# A nanobody against ribosome hibernation promoting factor

Ribosome hibernation promoting factor helps bacteria store their ribosomes in an inactive state. The target here came from a Leptospiraceae bacterium.

Target sequence: MDISYHWHNVEQSDAIEDYTNKKIQKLADHFSSLMSAVVRFKVEKLDQFVELAIDADGHQFIASERDHDLYAAIDLAEEKLEKQIRRHKEKHLSKRHRPRNP

Starting nanobody: QVQLQESGGGLVQAGGSLRLSCAKSGRSSSILVMGWFRQAPGKEREFVAAIFGRGGSTNYADSVKGRFTILRDKGMNTAYLQMNSLEPEDTAVYYCAAIVPDKDDGDYELFWGQGTQVTVSS

Modelled complex:
């Protein structure tokens, strides 16, 4: 799995990247094909921001979150992506003239 | 019921140093971020520096980057602002700020200290 990190006006942290890698691995368990992800971190005053973008099974899933605690922002972004992935899978399970692998 | 108390302000010559402290008291709760803002006469309050509770990340305004350092104790009940190479333009009332979780639903509260004067003379 290929994960790219971009730190915008904020100091890189191995601990934050390690935490984020674990969250992305949890999301990757939902897919059967190769997955790639791009993670962008930004800070403004007292706020921390994350954007997670995941490309898997021919689809892109993107979530952005803000929190005063970057670990919490990552948790929220992961939760948002998991909901998107579950809804995508539910569309495929319905099998009503929908694309089989959108 | 969180209180923040600043200390360490005063008068200093240009090129000098000061160290501000901000101590949190009152309600026992974790602190998500502590930071410093400043307000010079006739200007809006501006961001100076912040230190985040988890991971220890810091953020600085461009005008103080490389001259100021924000530090915290292990429990993040006290934050420090080490101010080096002070310039007359750093003259302001410095306010401590803290973000504390209010409830389980991701709400938070912002608390401010009363301010401490820093005056840098030429």
């Amino acid at each position: 799995m290929d994960i790219s990190y971009h730190w915008h006006n904020v100091e890189q942290s191995d601990a934050i990247e390690d935490y984020t890698n674990k969250k992305i691995q949890k999301l990757a368990d939902h897919f059967s094909s190769l997955m790639s992800a791009v993670v962008r971190f930004k800070v403004e005053k007292l706020d921390q921001f994350v954007e997670l973008a995941i490309d898997a099974d021919g689809h892109q899933f993107i979530a952005s979150e803000r929190d005063h605690d970057l670990y919490a922002a990552i948790d929220l972004a992961e939760e948002k992506l998991e909901k998107q992935i579950r809804r995508h899978k539910e569309k495929h399970l319905s099998k009503r003239h929908r694309p089989r692998n959108p | 019921q969180v209180q923040l108390q600043e200390s360490g302000g005063g008068l200093v010559q240009a090129g000098g140093s000061l160290r501000l402290s901000c101590a949190k008291s009152g309600r026992s709760s974790s602190i998500l971020v502590m930071g410093w803002f400043r307000q010079a006469p006739g200007k809006e309050r501006e961001f100076v520096a912040a230190i985040f509770g988890r991971g220890g990340s810091t953020n600085y305004a461009d005008s103080v980057k490389g001259r100021f350092t924000i530090l915290r104790d292990k429990g993040m009940n006290t934050a420090y602002l080490q101010m080096n190479s002070l310039e007359p333009e750093d003259t302001a009332v410095y306010y401590c700020a803290a973000i504390v979780p209010d409830k389980d639903d991701g709400d938070y509260e912002l608390f401010w200290g009363q301010g401490t004067q820093v005056t840098v003379s030429s």

The site centered on two target loops, one bearing K45 and L46, the other H68 and D69, flanked by strand residues V43 and Q48 and helical Y71. The nanobody's V33, F37, F52 and I99 gathered around L46, while its L32, I99 and Y108 met H68.

Every structure and binding verdict here was computed, not measured. Numbering runs sequentially along each chain rather than by an antibody scheme. Replacements were all in the nanobody, each mutant being built on the running best.

## F52M and L110N

F52, in CDR2, lay against the target's V43, L46 and Q48; L110, in CDR3, grazed L46. The mutant was predicted to underperform the starting design, which was kept. No reliable pose emerged, perhaps because flexible methionine covered the patch less well than a flat ring.

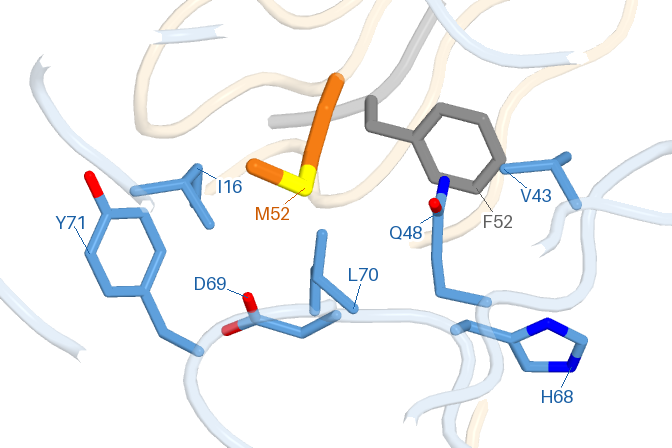
F52M near the target's V43, Q48 and H68, with the old side chain gray, the new one orange and target residues blue. Only one of the repeated predictions is pictured each time, with dashes for its possible hydrogen bonds; some don't hold up in repeat predictions, and the text doesn't count them.

## I31V and Y108R

I31, in CDR1, had no lasting target contact, while Y108, in CDR3, rested on the target's H68. The pair greatly improved predicted binding and became the running best. R108 kept H68 and added a salt bridge to D67, while V31 stayed out of contact. The binder's V33 also reached H68, and F52 reached D47. Charge pairing was the likeliest explanation, though it was not isolated.

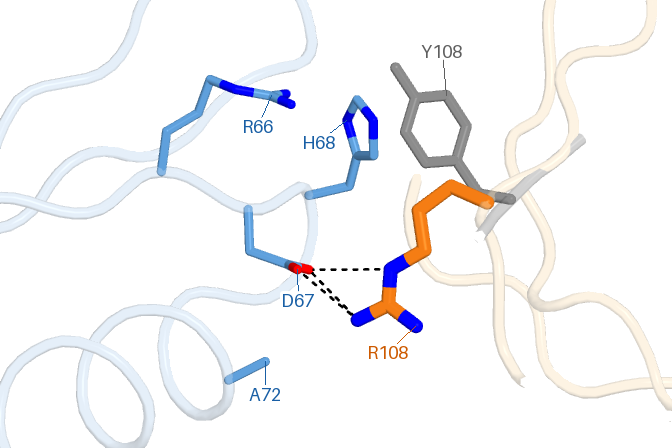
Y108R beside the target's D67 and H68.

## G53A and G55D

Neither CDR2 glycine touched the target steadily. This mutant was a predicted winner and was carried forward. D55 lay against the target's I16 and hydrogen-bonded to Q48, and the binder's R54 packed against D69. A53 made no steady contact, but losing both glycines may have stiffened the loop.

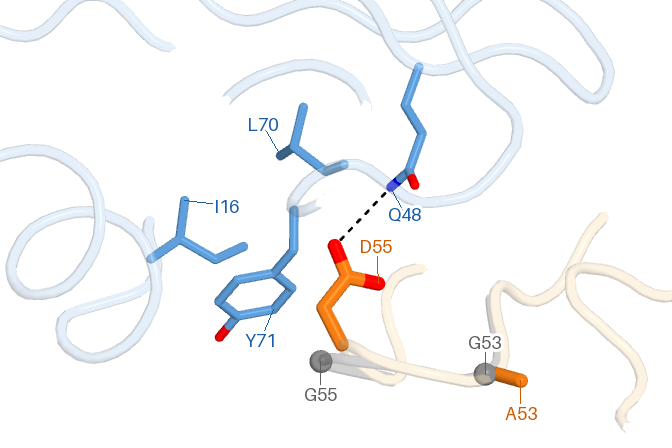
G55D and G53A near the target's I16, Q48 and Y71.

## F52K and I99V

F52 covered the target's V43, L46, D47 and Q48; I99, in CDR3, bridged L46 and H68. The replacements seemed to diminish modelled affinity sharply, leaving no dependable pose. Lysine probably brought charge into a greasy patch, and valine may have fallen short of its partners.

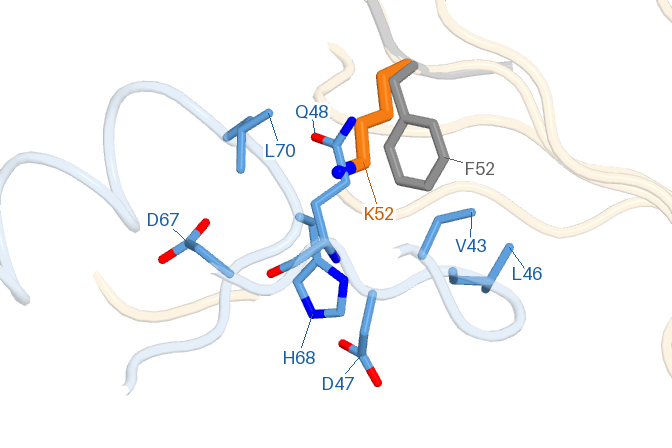
F52K, overlaid on the earlier pose, near the target's V43, L46 and Q48.

## L32H and S57W

L32, in CDR1, touched the target's H68, and S57, in CDR2, now hydrogen-bonded to Q48. The mutant roughly matched the running best in prediction and was not adopted. H32 kept H68. W57 spread over W7, V10, I16, F41, V43 and L70 and hydrogen-bonded to the E11 backbone. Lost packing of R54 on D69 and D55 on I16 may have offset this hydrophobic gain.

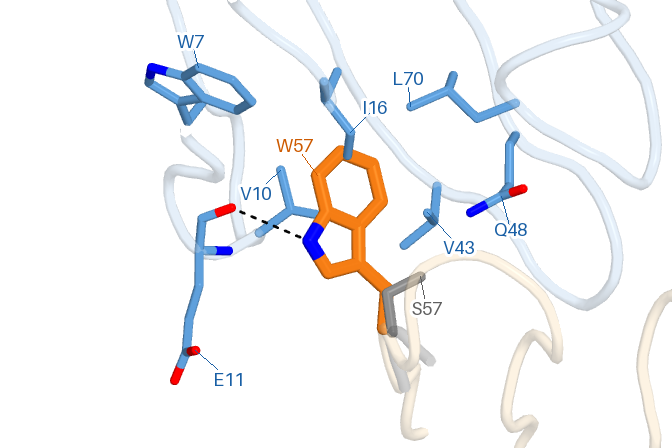
S57W among the target's W7, V10, I16 and L70.

## R54G and R108K

R54, in CDR2, met the target's Y71 and formed a salt bridge with D69; R108 paired with D67 and touched H68. Predicted binding hardly moved, and the running best stayed. K108 preserved both interactions, whereas G54 only brushed its neighbors and D55 left I16. The D69 salt bridge thus appeared dispensable here.

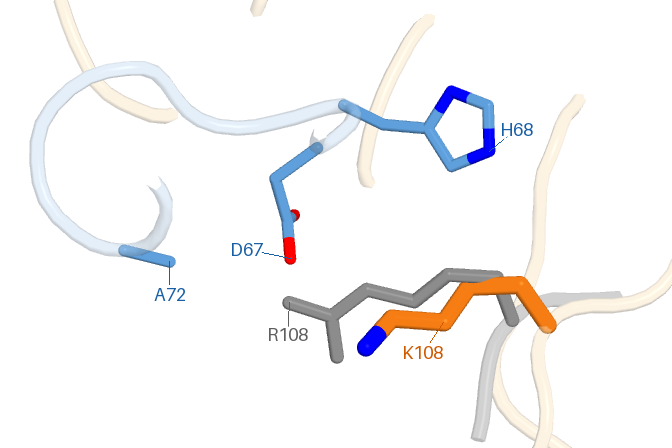
R108K beside the target's D67 and H68.

## F52I and R54Y

F52 covered the target's L46 region, and R54 held D69 and Y71. The pair was a heavy loser in prediction, with no settled pose. Since position 54 had tolerated glycine, suspicion fell on branched isoleucine replacing the ring, although tyrosine's bulk could have contributed.

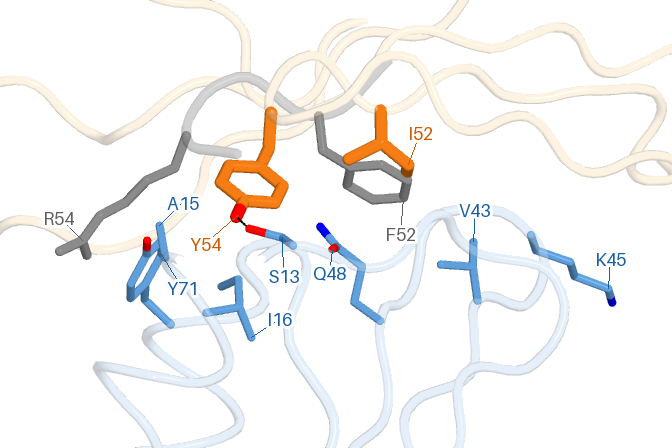
F52I and R54Y near the target's V43, Q48 and Y71.

## G35D and I99T

G35, in CDR1, grazed the target's L46, while I99 pressed on L46 and H68. Predicted affinity fell steeply, and no trustworthy pose was found. Both replacements put polar groups beside the leucine, where burying them would probably be costly.

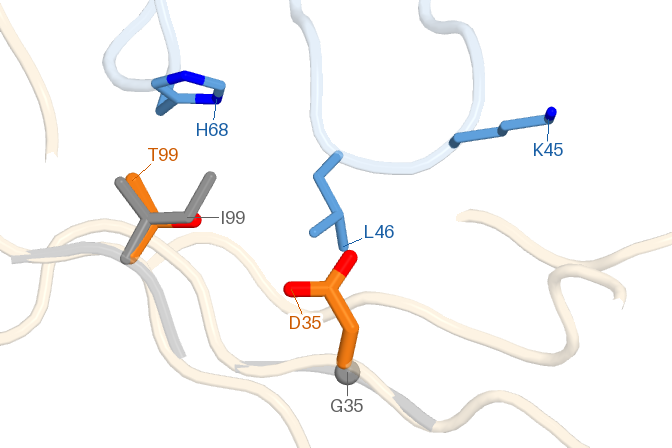
I99T and G35D, overlaid on the earlier pose, around the target's K45, L46 and H68.

## D55S and S57L

Both old residues hydrogen-bonded to the target's Q48, and D55 also touched I16. The mutant stood about level with the running best in prediction and was set aside. S55 kept the Q48 bond, suggesting that it needed no charge. L57 traded its own bond for contact with V10 and I16, apparently an even exchange.

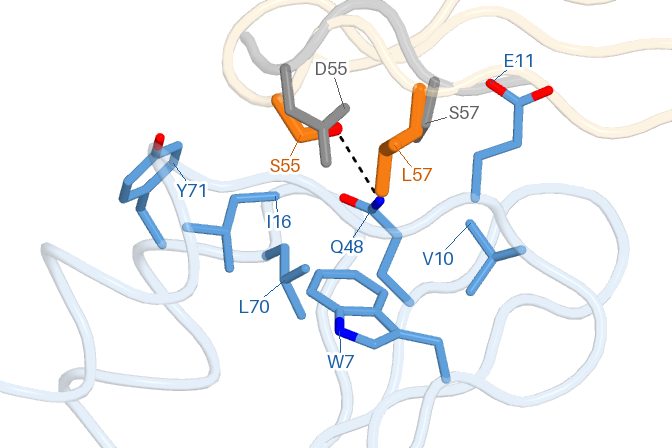
D55S and S57L near the target's V10, I16 and Q48.

## L32I and A50E

L32 rested on the target's H68; A50, in CDR2, lightly touched K45 and L46. Together the replacements severely impaired modelled binding and gave no reliable pose. Despite the nearby lysine, glutamate may have been too large for the space beside L46.

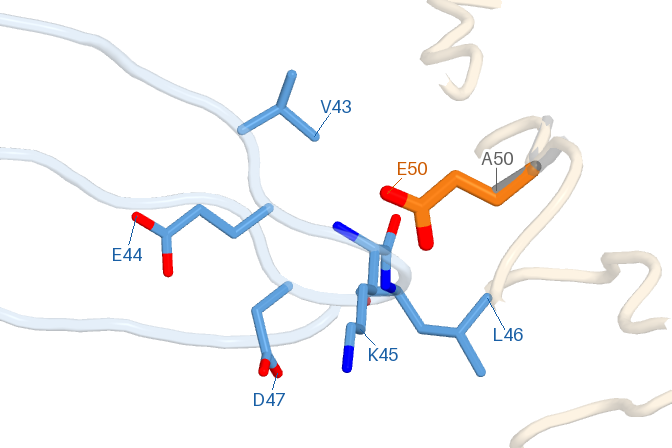
A50E, overlaid on the earlier pose, beside the target's K45 and L46.

## A50M and S57T

A50 skirted the target's K45 and L46, and S57 bonded to Q48. This mutant was a decided loser for predicted binding, again without a convincing pose. Position 57 had accepted much larger residues, so crowding by M50 was the more plausible cause.

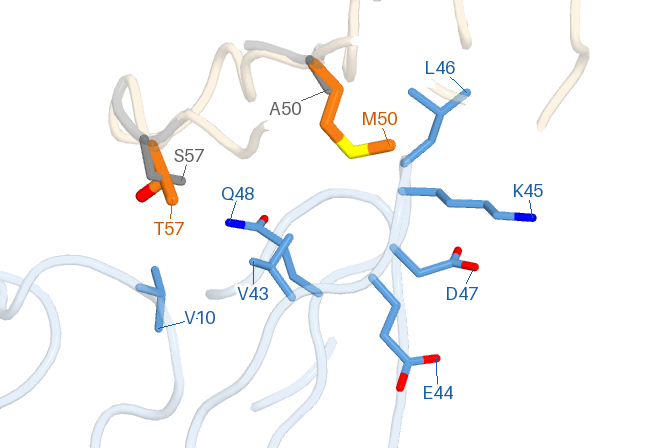
A50M and S57T, overlaid on the earlier pose, near the target's V10, L46 and Q48.

## F52W and I99Y

F52 and I99 both pressed on the target's L46, with I99 also meeting H68. Modelled affinity dropped greatly. W52 retained V43, L46 and Q48 and gained hydrogen bonds to Q48 and the H68 backbone, but Y99 lost L46. The binder's L32 and V33 left H68, and R54 stopped packing on D69. The larger rings probably pried neighboring contacts apart.

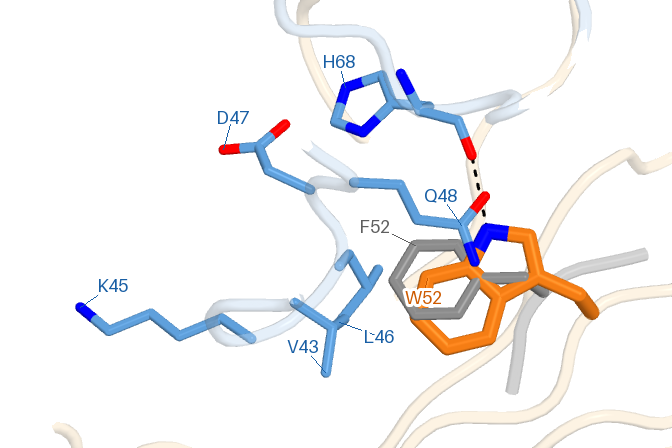
F52W beside the target's L46, Q48 and H68.

## R54V and R108F

These arginines formed salt bridges with the target's D69 and D67, respectively. The mutant was predicted to fall far below the running best. V54 and F108 still touched the same residues, but both bridges vanished, and D55 lost I16 and Q48. Given the earlier tolerance of G54 with K108, losing the charge at 108 may have mattered more.

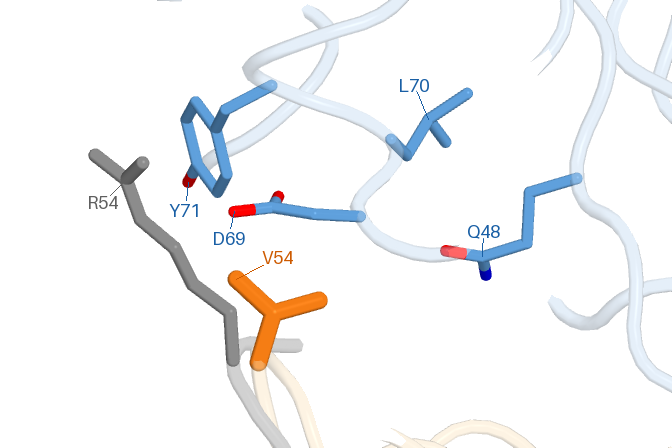
R54V beside the target's D69 and Y71.

## V33D and L110P

V33, in CDR1, contacted the target's L46 and H68, while L110 grazed L46. The pair badly weakened predicted binding, and the nanobody docked differently. D33 only brushed L46, and P110 had no steady contact. A carboxylate likely suited the leucine poorly, and proline may have distorted CDR3.

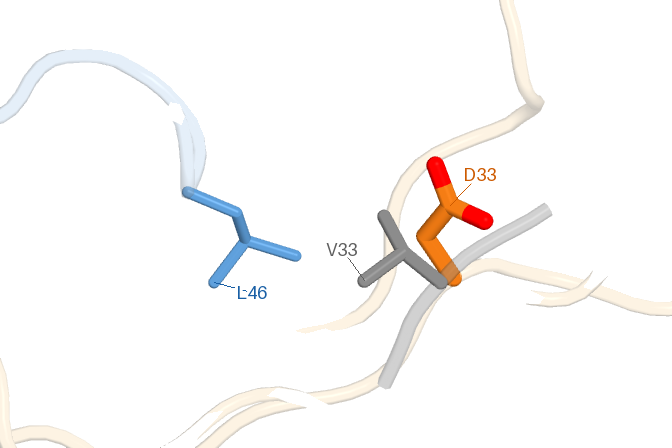
V33D near the target's L46, with the old binder overlaid on the new pose.

## A50Y and R54Y

A50 bordered the target's K45 and L46, and R54 engaged D69 and Y71. The mutant lost heavily in prediction, yielding no credible pose. Crowding at 50 again fitted, although R54Y had also appeared in an earlier failure and could have shared the blame.

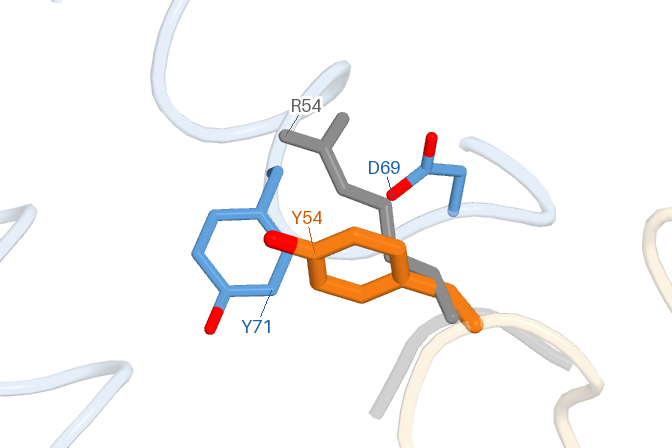
R54Y, overlaid on the earlier pose, beside the target's D69 and Y71.

## S57I and D105T

S57 hydrogen-bonded to the target's Q48; D105, in CDR3, had no lasting contact. The pair enhanced predicted affinity and became the running best. I57 settled against V10, while T105 stayed out of contact. Hydrophobic packing may have helped, as may removing a negative charge near an acidic site. Mutants with leucine or tryptophan at 57 had reached V10 without gain, so contacts alone did not explain the result.

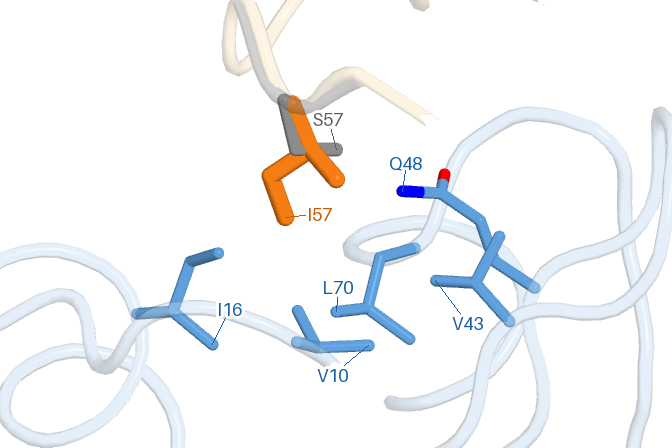
S57I near the target's V10, I16 and Q48.

## L32Q and F52Y

L32 touched the target's H68, and F52 now spanned V43, L46, D47, Q48 and H68. In prediction the mutant greatly underperformed the running best, and no firm pose emerged. Tyrosine's hydroxyl may not have fitted this enclosed spot, though glutamine's part could not be separated.

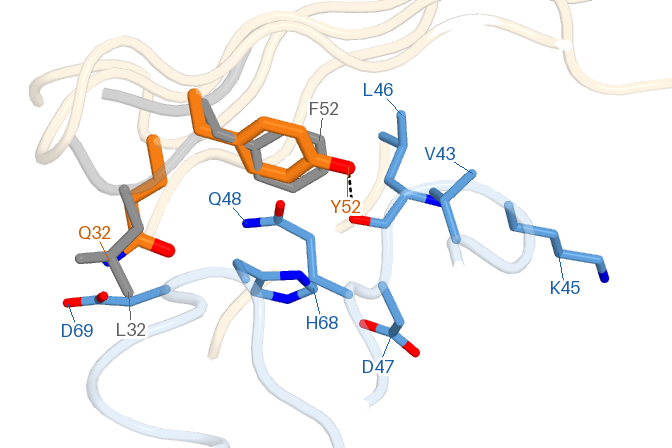
F52Y and L32Q near the target's L46, Q48 and H68.

## What the target asked of a binder

The best design carried I31V, G53A, G55D, S57I, D105T and Y108R. It was predicted to bind far better than the start, with a confidently modelled interface.

Final nanobody: QVQLQESGGGLVQAGGSLRLSCAKSGRSSSVLVMGWFRQAPGKEREFVAAIFARDGITNYADSVKGRFTILRDKGMNTAYLQMNSLEPEDTAVYYCAAIVPDKDTGDRELFWGQGTQVTVSS

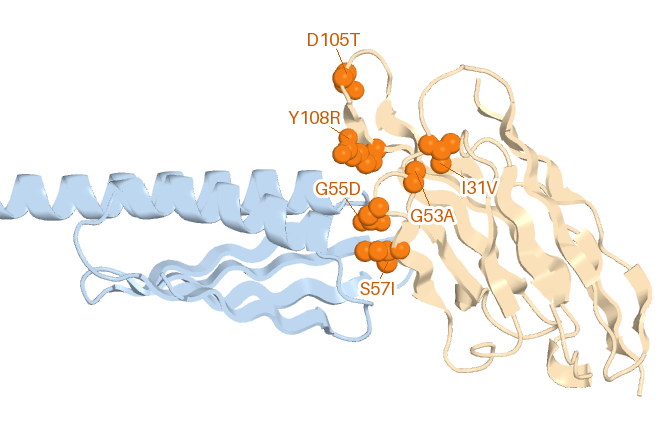
The final complex, with the target pale blue, the binder pale orange and side chains changed from the start as orange spheres.

The predictions favored a snug hydrophobic cradle for the target's L46, built from the binder's V33, F37, F52 and I99, with small residues at 35 and 50. Every mutant that replaced F52, I99 or A50 fared worse, although each carried a second change. Alongside, the binder's F47 met K45, N59 hydrogen-bonded to the K45 backbone, and leucine or histidine at 32 covered H68.

At the rim, they favored arginine or lysine at 108 facing the target's D67, a small hydrogen-bonding residue at 55 for Q48, and isoleucine at 57 against V10. The salt bridge from R54 to D69 appeared optional. They disfavored charge, polarity or extra bulk around L46, and giving up both salt bridges together.